# Nanobody mutations at the interface with carbon monoxide dehydrogenase

The target is carbon monoxide dehydrogenase from *Alkalihalobacillus*, possibly a single domain of it.

Target sequence: MTVAQEVGRVQRHIEDVWGYVKEMNNWAVNMPGYVDYQEVSEDVSLWTLKVEAGMFKRDVEFTVTKTEFIEPTELTFTLKAKKEGIVGSGSFKASIVDEQTTDIEINLQMVGKGMMEGMINNLLAKTLPNQCKELKDNIKQVLESEEVKSK

Starting nanobody, numbered sequentially along the chain: QVQLVESGGGLVQAGGSLRLSCAASGNLSIMNEWGWYRQTPGSQRELVATIVNIDGDFAGNTNYVDSVKGRFTISGDNAKNTVYLQMSSLKPEDTAVYYCNLLALDILTWEPTRYWGQGTQVTVSS

Computed backbone of the complex, before any changes:
């Protein structure tokens, strides 16, 4: 099991933070190695992400399913990459600091299962921490820019 | 096609040390898992240690059976396509044929192939 957690302080009101992070497309486009996002249904999407470690490179398709959304403070989802034998989950938490400042927490966790789990879990250990960090940094950057509009 | 050749076995007194080597011939993909297994007559092969290689990076990727922790160390040398098992504080119970195993993953097709060496005898006397 590889677990990654990132925390940040965002200079934006919590409702604006929620408006952006509740859309799973906004997670996919901010992941390192983003290739594609496809909506399958209201709660299910497909994310194609390029995973790299040294000369290892592979486009991995994750099926992402929303599980629990508690506006404006918490959401959770699951991830699965069937071909690679990866299962996992992600979460977001927000808390008010003041009218223009929100603390955020992003968690990702993944585990490889099956015959190749040793190699997969090693790959996850090399890649997931940076994926989580860049995701948090990218989301923070978008939320603190003037280009984010109320939805 | 890959062939594995073990070396470094032999006879040693209890408390002694040996270093096993396993060299792979042929072309390997950049993602593979190596293991040492051991077997005594009448028993199934027992996993001893594993190490994962992703593009020459062996660091932080080892696993050991409890009975050898602190005594055995697995390591790899990507330039030589070779892994090693450093065995220290050897006990008579460590007497076995030691087999090298390689699980090589074709990263384009995502198809694994498992290879075995012919084995090398380790005998620990009191």
């Amino acid at each position: 099991m590889t677990v990654a957690q990132e925390v940040g302080r965002v200079q934006r009101h919590i409702e604006d933070v929620w408006g952006y992070v509740k859309e799973m497309n906004n997670w996919a486009v901010n992941m390192p190695g983003y290739v594609d996002y496809q909506e399958v249904s209201e709660d299910v999407s497909l994310w194609t992400l390029k995973v790299e470690a040294g000369m290892f490179k592979r486009d991995v398709e994750f099926t992402v399913t929303k599980t629990e959304f508690i506006e404006p403070t918490e959401l959770t989802f699951t991830l699965k990459a069937k071909k690679e034998g990866i299962v996992g989950s992600g979460s977001f938490k927000a808390s008010i600091v003041d009218e223009q400042t929100t603390d955020i927490e992003i968690n990702l966790q993944m585990v490889g299962k099956g015959m190749m789990e040793g190699m997969i879990n090693n790959l996850l250990a090399k890649t997931l921490p940076n994926q989580c960090k860049e995701l948090k940094d990218n989301i923070k950057q978008v939320l603190e820019s003037e280009e984010v509009k109320s939805k | 096609q890959v062939q594995l050749v073990e070396s470094g076995g032999g006879l040693v007194q209890a408390g002694g040390s040996l270093r096993l080597s396993c060299a792979a011939s042929g072309n390997l993909s950049i993602m593979n898992e190596w293991g040492w297994y051991r077997q005594t007559p009448g028993s199934q092969r027992e996993l001893v240690a594993t190490i994962v290689n992703i593009d020459g990076d062996f660091a932080g990727n080892t696993n050991y059976v409890d009975s050898v922790k602190g005594r055995f160390t697995i390591s790899g040398d990507n330039a030589k396509n070779t892994v090693y098992l450093q065995m220290s504080s050897l006990k008579p119970e460590d007497t076995a044929v030691y087999y090298c195993n390689l699980l090589a993953l074709d990263i384009l097709t995502w198809e694994p192939t498992r290879y075995w060496g012919q084995g090398t005898q380790v005998t620990v006397s009191s």

All structures and effects described here are computed predictions, not measurements.

## The CDR loops and their margins

Following Leu108 to Glu and Glu111 to Lys in the nanobody's CDR3, the complex is predicted to be more stable. Neither position touches the target consistently, before or after, so direct contacts do not explain the gain. This double mutant becomes the template, the design on which further mutations are made.

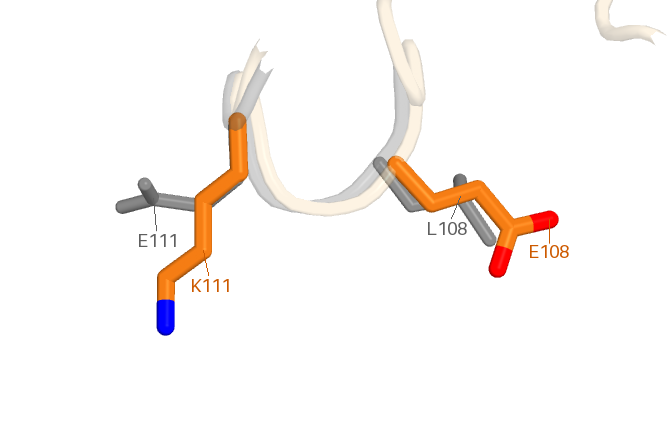
Leu108 to Glu and Glu111 to Lys, with old side chains in gray and new ones in orange; target residues, blue in the close-ups, are too distant to appear. These views use one predicted model apiece and draw its polar contacts as dashes; the description keeps to bonds found in a majority of the models.

If Met31 to Ile in CDR1 and Ile54 to His in CDR2 are made together, binding is likely to be far poorer. In the template, Met31 rests against the target's Phe56, Met119 and Leu123, and Ile54 against its Asn122, Leu123 and Lys126. The mutant cannot be placed reliably on the target. A shorter, branched side chain at 31 or a polar ring at 54 could each disturb this largely nonpolar packing.

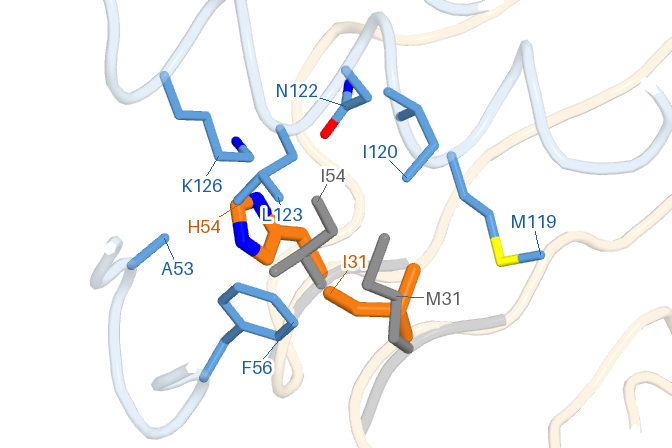
Met31 to Ile and Ile54 to His, overlaid on the template's pose near target Phe56, Met119, Asn122, Leu123 and Lys126.

Once Arg114 to His is introduced in CDR3, the nanobody is predicted to become a much weaker binder, with no dependable binding position. Arg114 only grazes target Met115, too little to account for the loss. Its length or charge may help support the loop.

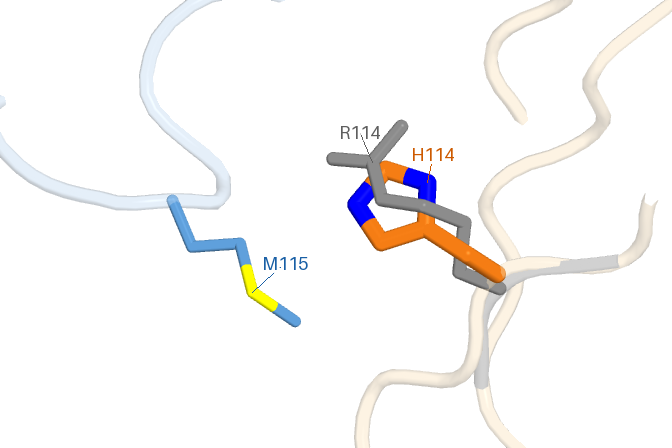
Arg114 to His, overlaid on the template's pose beside target Met115.

Should the nanobody carry Asn32 to Ile in CDR1, its predicted affinity falls sharply. Asn32 merely brushes target Met119, yet the mutant has no convincing fit to the target. The small polar residue may matter more for the shape of CDR1 than for any direct contact.

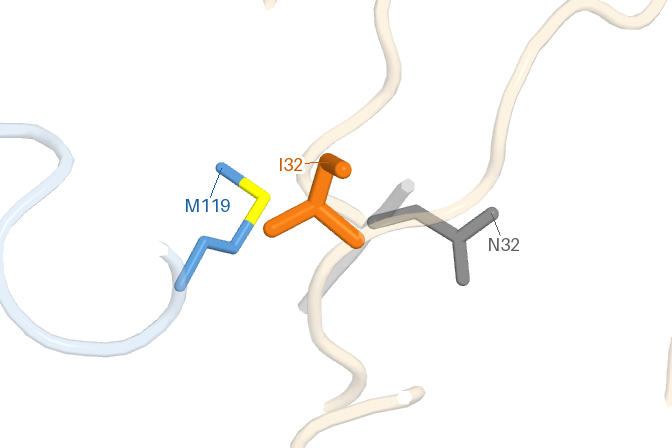
Asn32 to Ile, overlaid on the template's pose beside target Met119.

For the mutant combining Glu108 to Arg with Lys111 to Glu, the computed verdict is detrimental. Both positions still lack lasting contact with the target, and a new contact between the nanobody's Trp110 and target Lys83 does not compensate. Charge placement may matter, since the target's Arg58 and Lys83 lie near this loop and could disfavor another arginine. The template keeps Glu108 and Lys111.

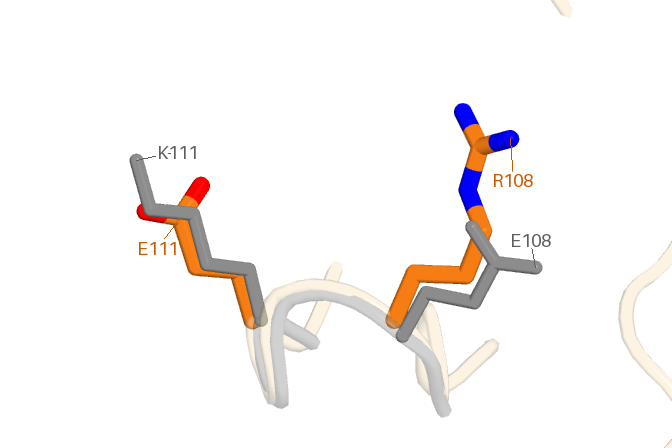
Glu108 to Arg and Lys111 to Glu, with no target residue near enough to be drawn.

## Around the target's Met116 and Met119

Following Glu33 to Phe in CDR1 and Trp110 to Gln in CDR3, the modelled complex is far less stable, and its arrangement is uncertain. In the template, Glu33 lies against target Met119. Trp110 spans the target's Phe56, Arg58, Glu84, Met116 and Ile120 and hydrogen bonds to the backbone of Lys83. Glutamine cannot cover as much surface as an indole ring, which is a plausible cause, although the bulky Phe33 could also contribute.

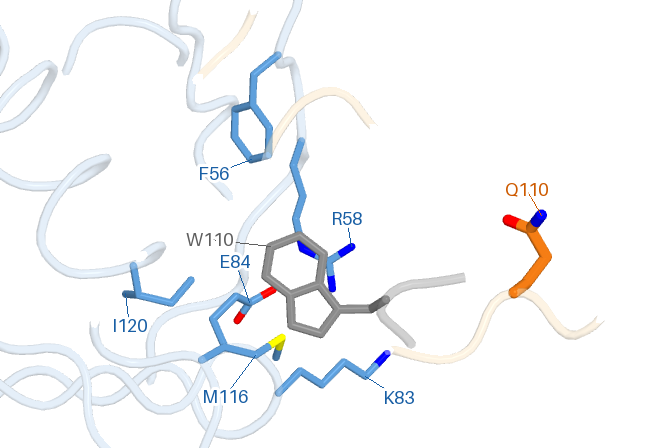
Trp110 to Gln, overlaid on the template's pose among target Phe56, Arg58, Lys83, Glu84, Met116 and Ile120.

If Val52 to Tyr in CDR2 is paired with Ile107 to Gln in CDR3, binding is expected to be much poorer. Val52 contacts the target's Met119 and Asn122, whereas tyrosine trades Asn122 for Gly118. Gln107 keeps isoleucine's contact with target Phe56 and adds hydrogen bonds involving Lys57 and Arg58.

Elsewhere, the nanobody's Leu103 and Pro112 both leave target Met115, and Trp110 loses its bond to Lys83. The new hydrogen bonds apparently cannot make up for the disturbed packing.

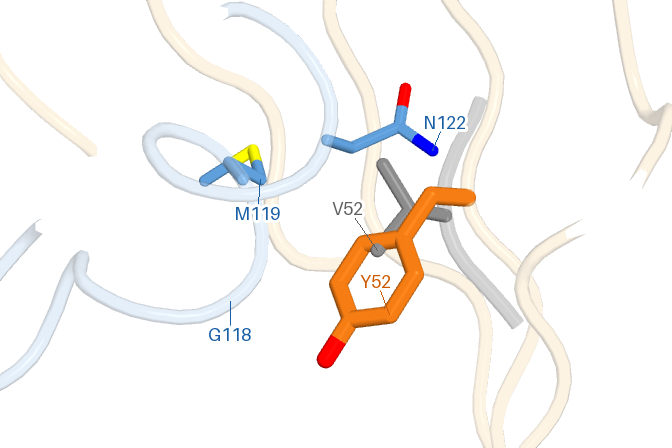
Val52 to Tyr beside target Gly118, Met119 and Asn122.

Once Leu105 to Ile is introduced in CDR3, the model predicts a weaker binder. Both side chains sit against the target's Met116 and Met119. The backbone of the nanobody's Ile107 gains a hydrogen bond to target Arg58, while Trp110 loses its bond to Lys83. Isoleucine branches closer to the backbone than leucine, which may be enough to nudge the loop.

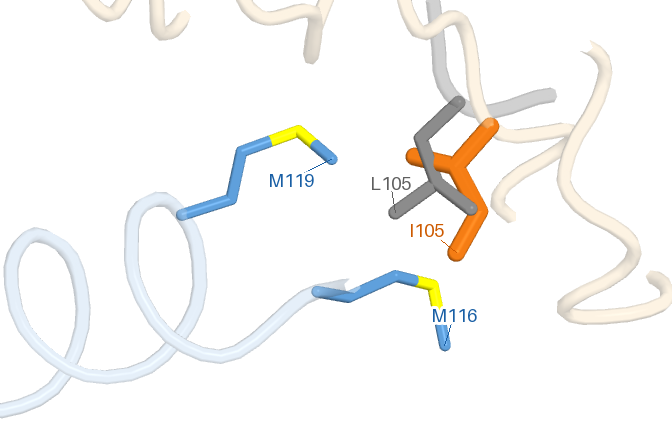
Leu105 to Ile against target Met116 and Met119.

Should the nanobody carry Asp55 to His in CDR2, its affinity is expected to drop steeply. Asp55 sits against the target's Gly54 and Met55 and hydrogen bonds to the Met55 backbone. Histidine loses that bond and only skims target residues 53 to 55. A compact carboxylate, well suited to accepting a bond from a backbone amide, seems to fit this target loop better than a ring.

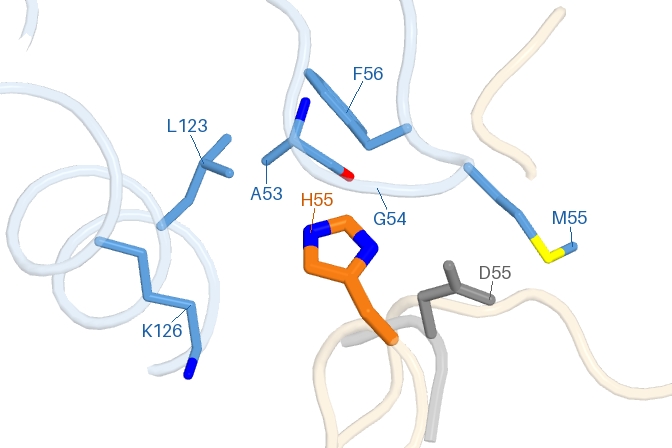
Asp55 to His near target Ala53, Gly54, Met55 and Phe56.

The Leu105 to Lys mutant is computed to be strongly detrimental, and no trustworthy complex emerges. Lysine would put a charge where leucine meets the target's Met116 and Met119, which offer it no charged partner. Taken with the isoleucine mutant, this suggests that the site selects for both nonpolar character and shape.

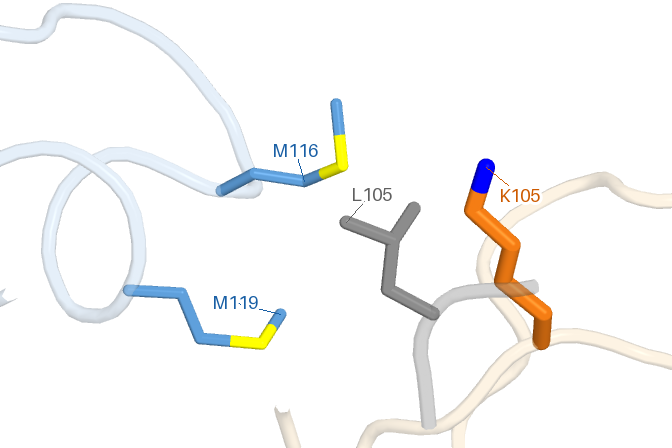
Leu105 to Lys, overlaid on the template's pose beside target Met116 and Met119.

## The target's Ala53 to Phe56 stretch

Following Asp55 to Glu, the complex is predicted to be less stable. Glutamate keeps the contacts with target Gly54 and Met55, including the hydrogen bond, and adds a bond to the Phe56 backbone. The nanobody's Val52 also reaches target Gly118, but Trp110 loses its bond to Lys83. Retaining the carboxylate may explain why this costs less than histidine, while the extra length may shift how the nanobody sits.

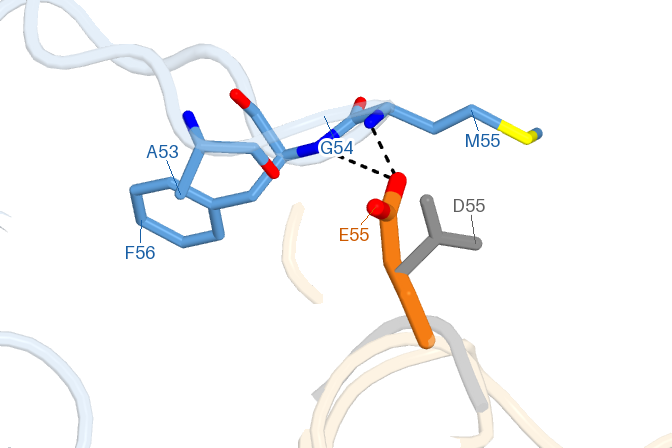
Asp55 to Glu beside target Ala53, Gly54, Met55 and Phe56.

If Ile30 to Pro is made in CDR1, binding is likely to be poorer. Ile30 leans on the target's Met55 and Phe56, and proline holds on to neither. Its short ring, tied back to the main chain, probably lacks the reach to cover this hydrophobic pair.

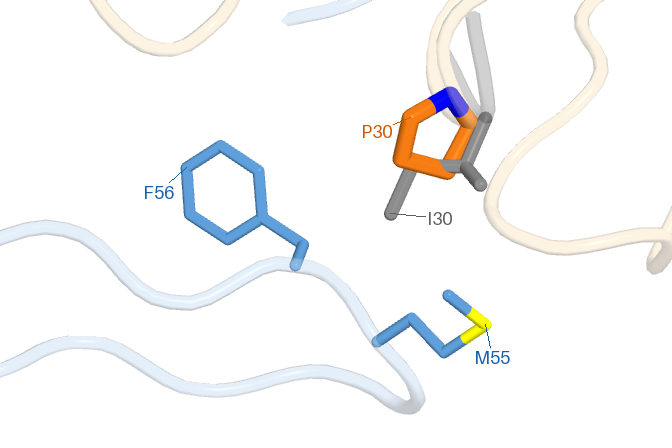
Ile30 to Pro near target Met55 and Phe56.

Once Ile54 to Phe is introduced, the nanobody is predicted to become a tighter binder. Phenylalanine keeps the contacts with target Leu123 and Lys126, gives up Asn122, and reaches Ala53 and Phe56. The larger nonpolar ring thus bridges the target's helix and neighboring strands, a likely source of the gain. The nanobody's Trp110 also picks up contact with target Lys83, while Asp55 loses Gly54. This mutant becomes the template.

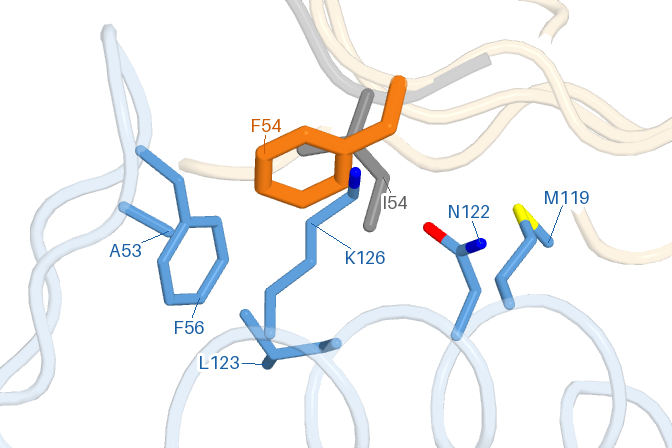
Ile54 to Phe among target Ala53, Phe56, Asn122, Leu123 and Lys126.

## Across both sides of the interface

Should the nanobody carry Trp34 to Phe in CDR1 and Pro112 to Gly in CDR3, its predicted affinity rises. Position 34 has no persistent target contact in either form. Pro112 lies against the target's Met115 and Met116, whereas glycine only brushes Met116.

Other nanobody contacts rearrange. Leu103 gains target Met116 as Trp110 loses it, the Glu108 backbone hydrogen bonds to target Arg58, and Asp57 loses its salt bridge to target Lys126. Glycine's flexibility may let CDR3 settle differently, but a smaller ring at 34 could also alter the loops' support, so neither mutation can take the credit alone. Both enter the template.

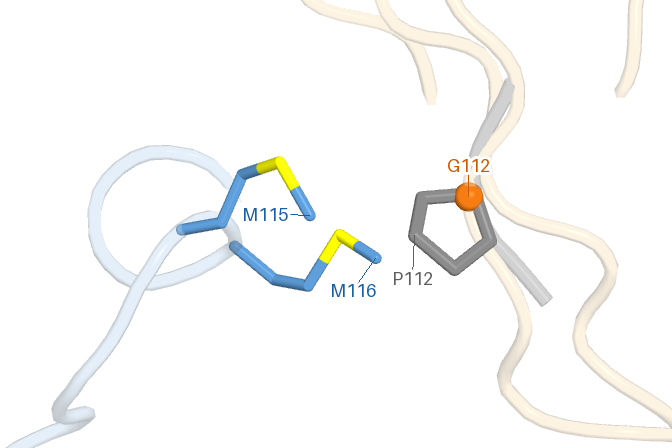
Pro112 to Gly beside target Met115 and Met116.

For Val52 to Trp together with Trp110 to Arg, the computed verdict is severely detrimental, with no clear binding arrangement. In this template, Trp110 contacts the target's Phe56, Arg58, Lys83, Glu84 and Ile120 and hydrogen bonds to the Glu84 backbone. Arginine would replace that broad ring with a positive charge near two basic residues. Tryptophan at 52 may also crowd the target's Met119 and Asn122, where valine fits.

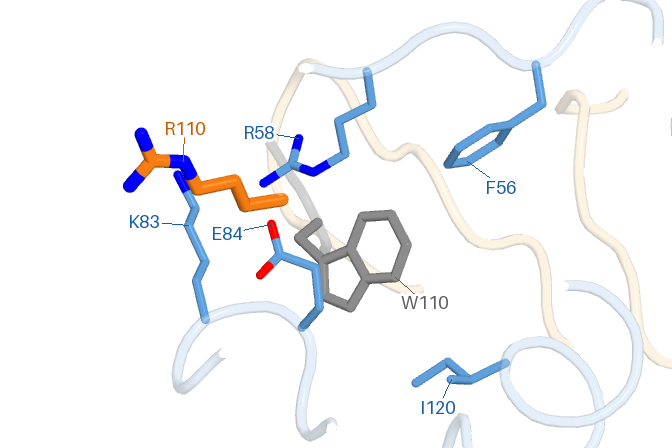
Trp110 to Arg, overlaid on the template's pose among target Phe56, Arg58, Lys83, Glu84 and Ile120.

Following Val52 to Met and Phe54 to Tyr, the modelled complex is much less stable. Met52 keeps the target's Met119 and Asn122 and adds Gly118. Tyr54 still touches target Ala53 and Phe56 and hydrogen bonds to the backbones of Ala53, Met55 and Phe56, but it loses Leu123 and Lys126. The nanobody's Ile30 also loses target Phe56. The hydroxyl may draw the ring away from the helix, though the longer residue at 52 could share the blame.

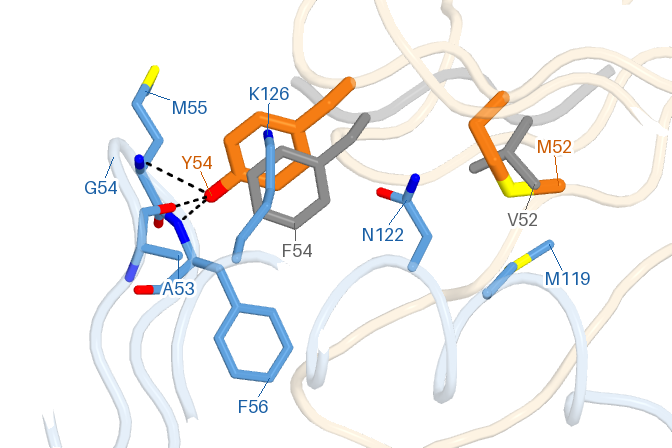
Val52 to Met and Phe54 to Tyr near target Ala53, Met55, Phe56, Met119, Asn122 and Lys126.

If Asp55 to Gln and Lys111 to Pro are made together, binding is likely to be far poorer, and the model cannot settle on a placement. Asp55 hydrogen bonds to the backbone of target Met55, while Lys111 just grazes target Met116. Glutamine is longer than aspartate and uncharged, and proline restricts the backbone right next to the nanobody's Trp110. Either could be responsible.

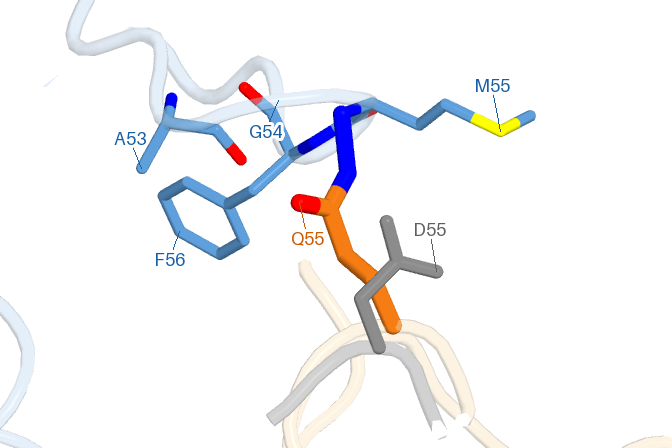
Asp55 to Gln, overlaid on the template's pose beside target Ala53, Gly54, Met55 and Phe56.

Once Leu103 to Glu is introduced in CDR3, a weaker binder is predicted. Leucine nestles against the target's Met115, Met116 and Met119, while glutamate makes only glancing contact with them. A carboxylate probably prefers water to this nonpolar patch, so the template keeps Leu103.

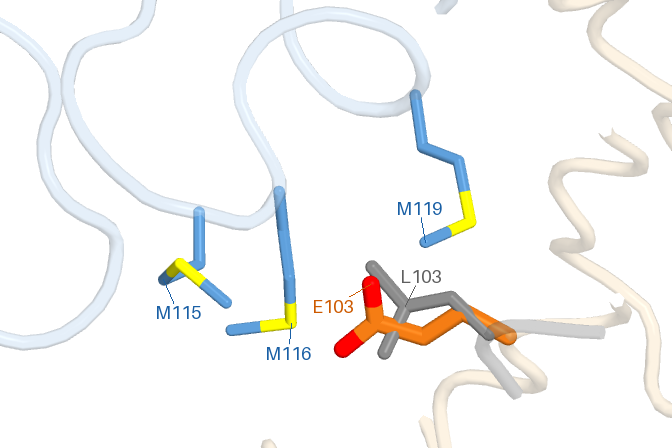
Leu103 to Glu beside target Met115, Met116 and Met119.

## The interface as a whole

The best design carries Trp34 to Phe, Ile54 to Phe, Leu108 to Glu, Glu111 to Lys and Pro112 to Gly. It is predicted to bind far better than the starting nanobody, and its interface is modelled with confidence.

Final sequence: QVQLVESGGGLVQAGGSLRLSCAASGNLSIMNEFGWYRQTPGSQRELVATIVNFDGDFAGNTNYVDSVKGRFTISGDNAKNTVYLQMSSLKPEDTAVYYCNLLALDIETWKGTRYWGQGTQVTVSS

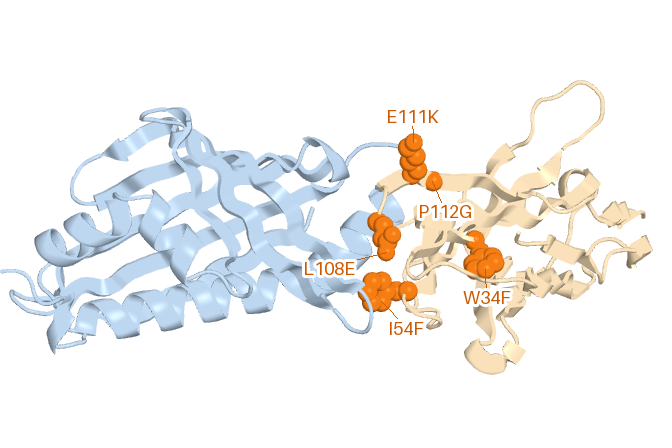
The final complex, with the target in pale blue, the nanobody in pale orange and the side chains that differ from the start as orange spheres.

The predictions favor nonpolar coverage of the target's Phe56 and its methionine-rich surface. On the nanobody, Ile30 and Met31 lie against that Phe56, as does Ile107, while Leu103 and Leu105 cover the methionines around Met116 and Met119. Phenylalanine suits position 54, where it links the target's Ala53 and Phe56 to Leu123 and Lys126. Trp110 spreads across the target's Phe56, Arg58, Lys83, Glu84 and Ile120.

The favored polar contacts are precisely placed. The short Asp55 bonds to the backbone of target Met55, Trp110 bonds to that of Glu84, and the backbones of nanobody residues 107 and 108 bond to target Arg58. Glu108 with Lys111, and Phe34 with Gly112, are supported only as pairs.

The predictions argue against charge at 103 or 105, isoleucine at 105, proline at 30, and larger residues at 55. They also favor keeping Asn32 and Arg114, even though these hardly touch the target. Enlarging Val52, placing a polar ring at 54 and replacing Trp110 all look unfavorable, although each is seen only alongside a second mutation. Extra hydrogen bonds are a poor guide here, since several mutants gain them and are still predicted to bind less well.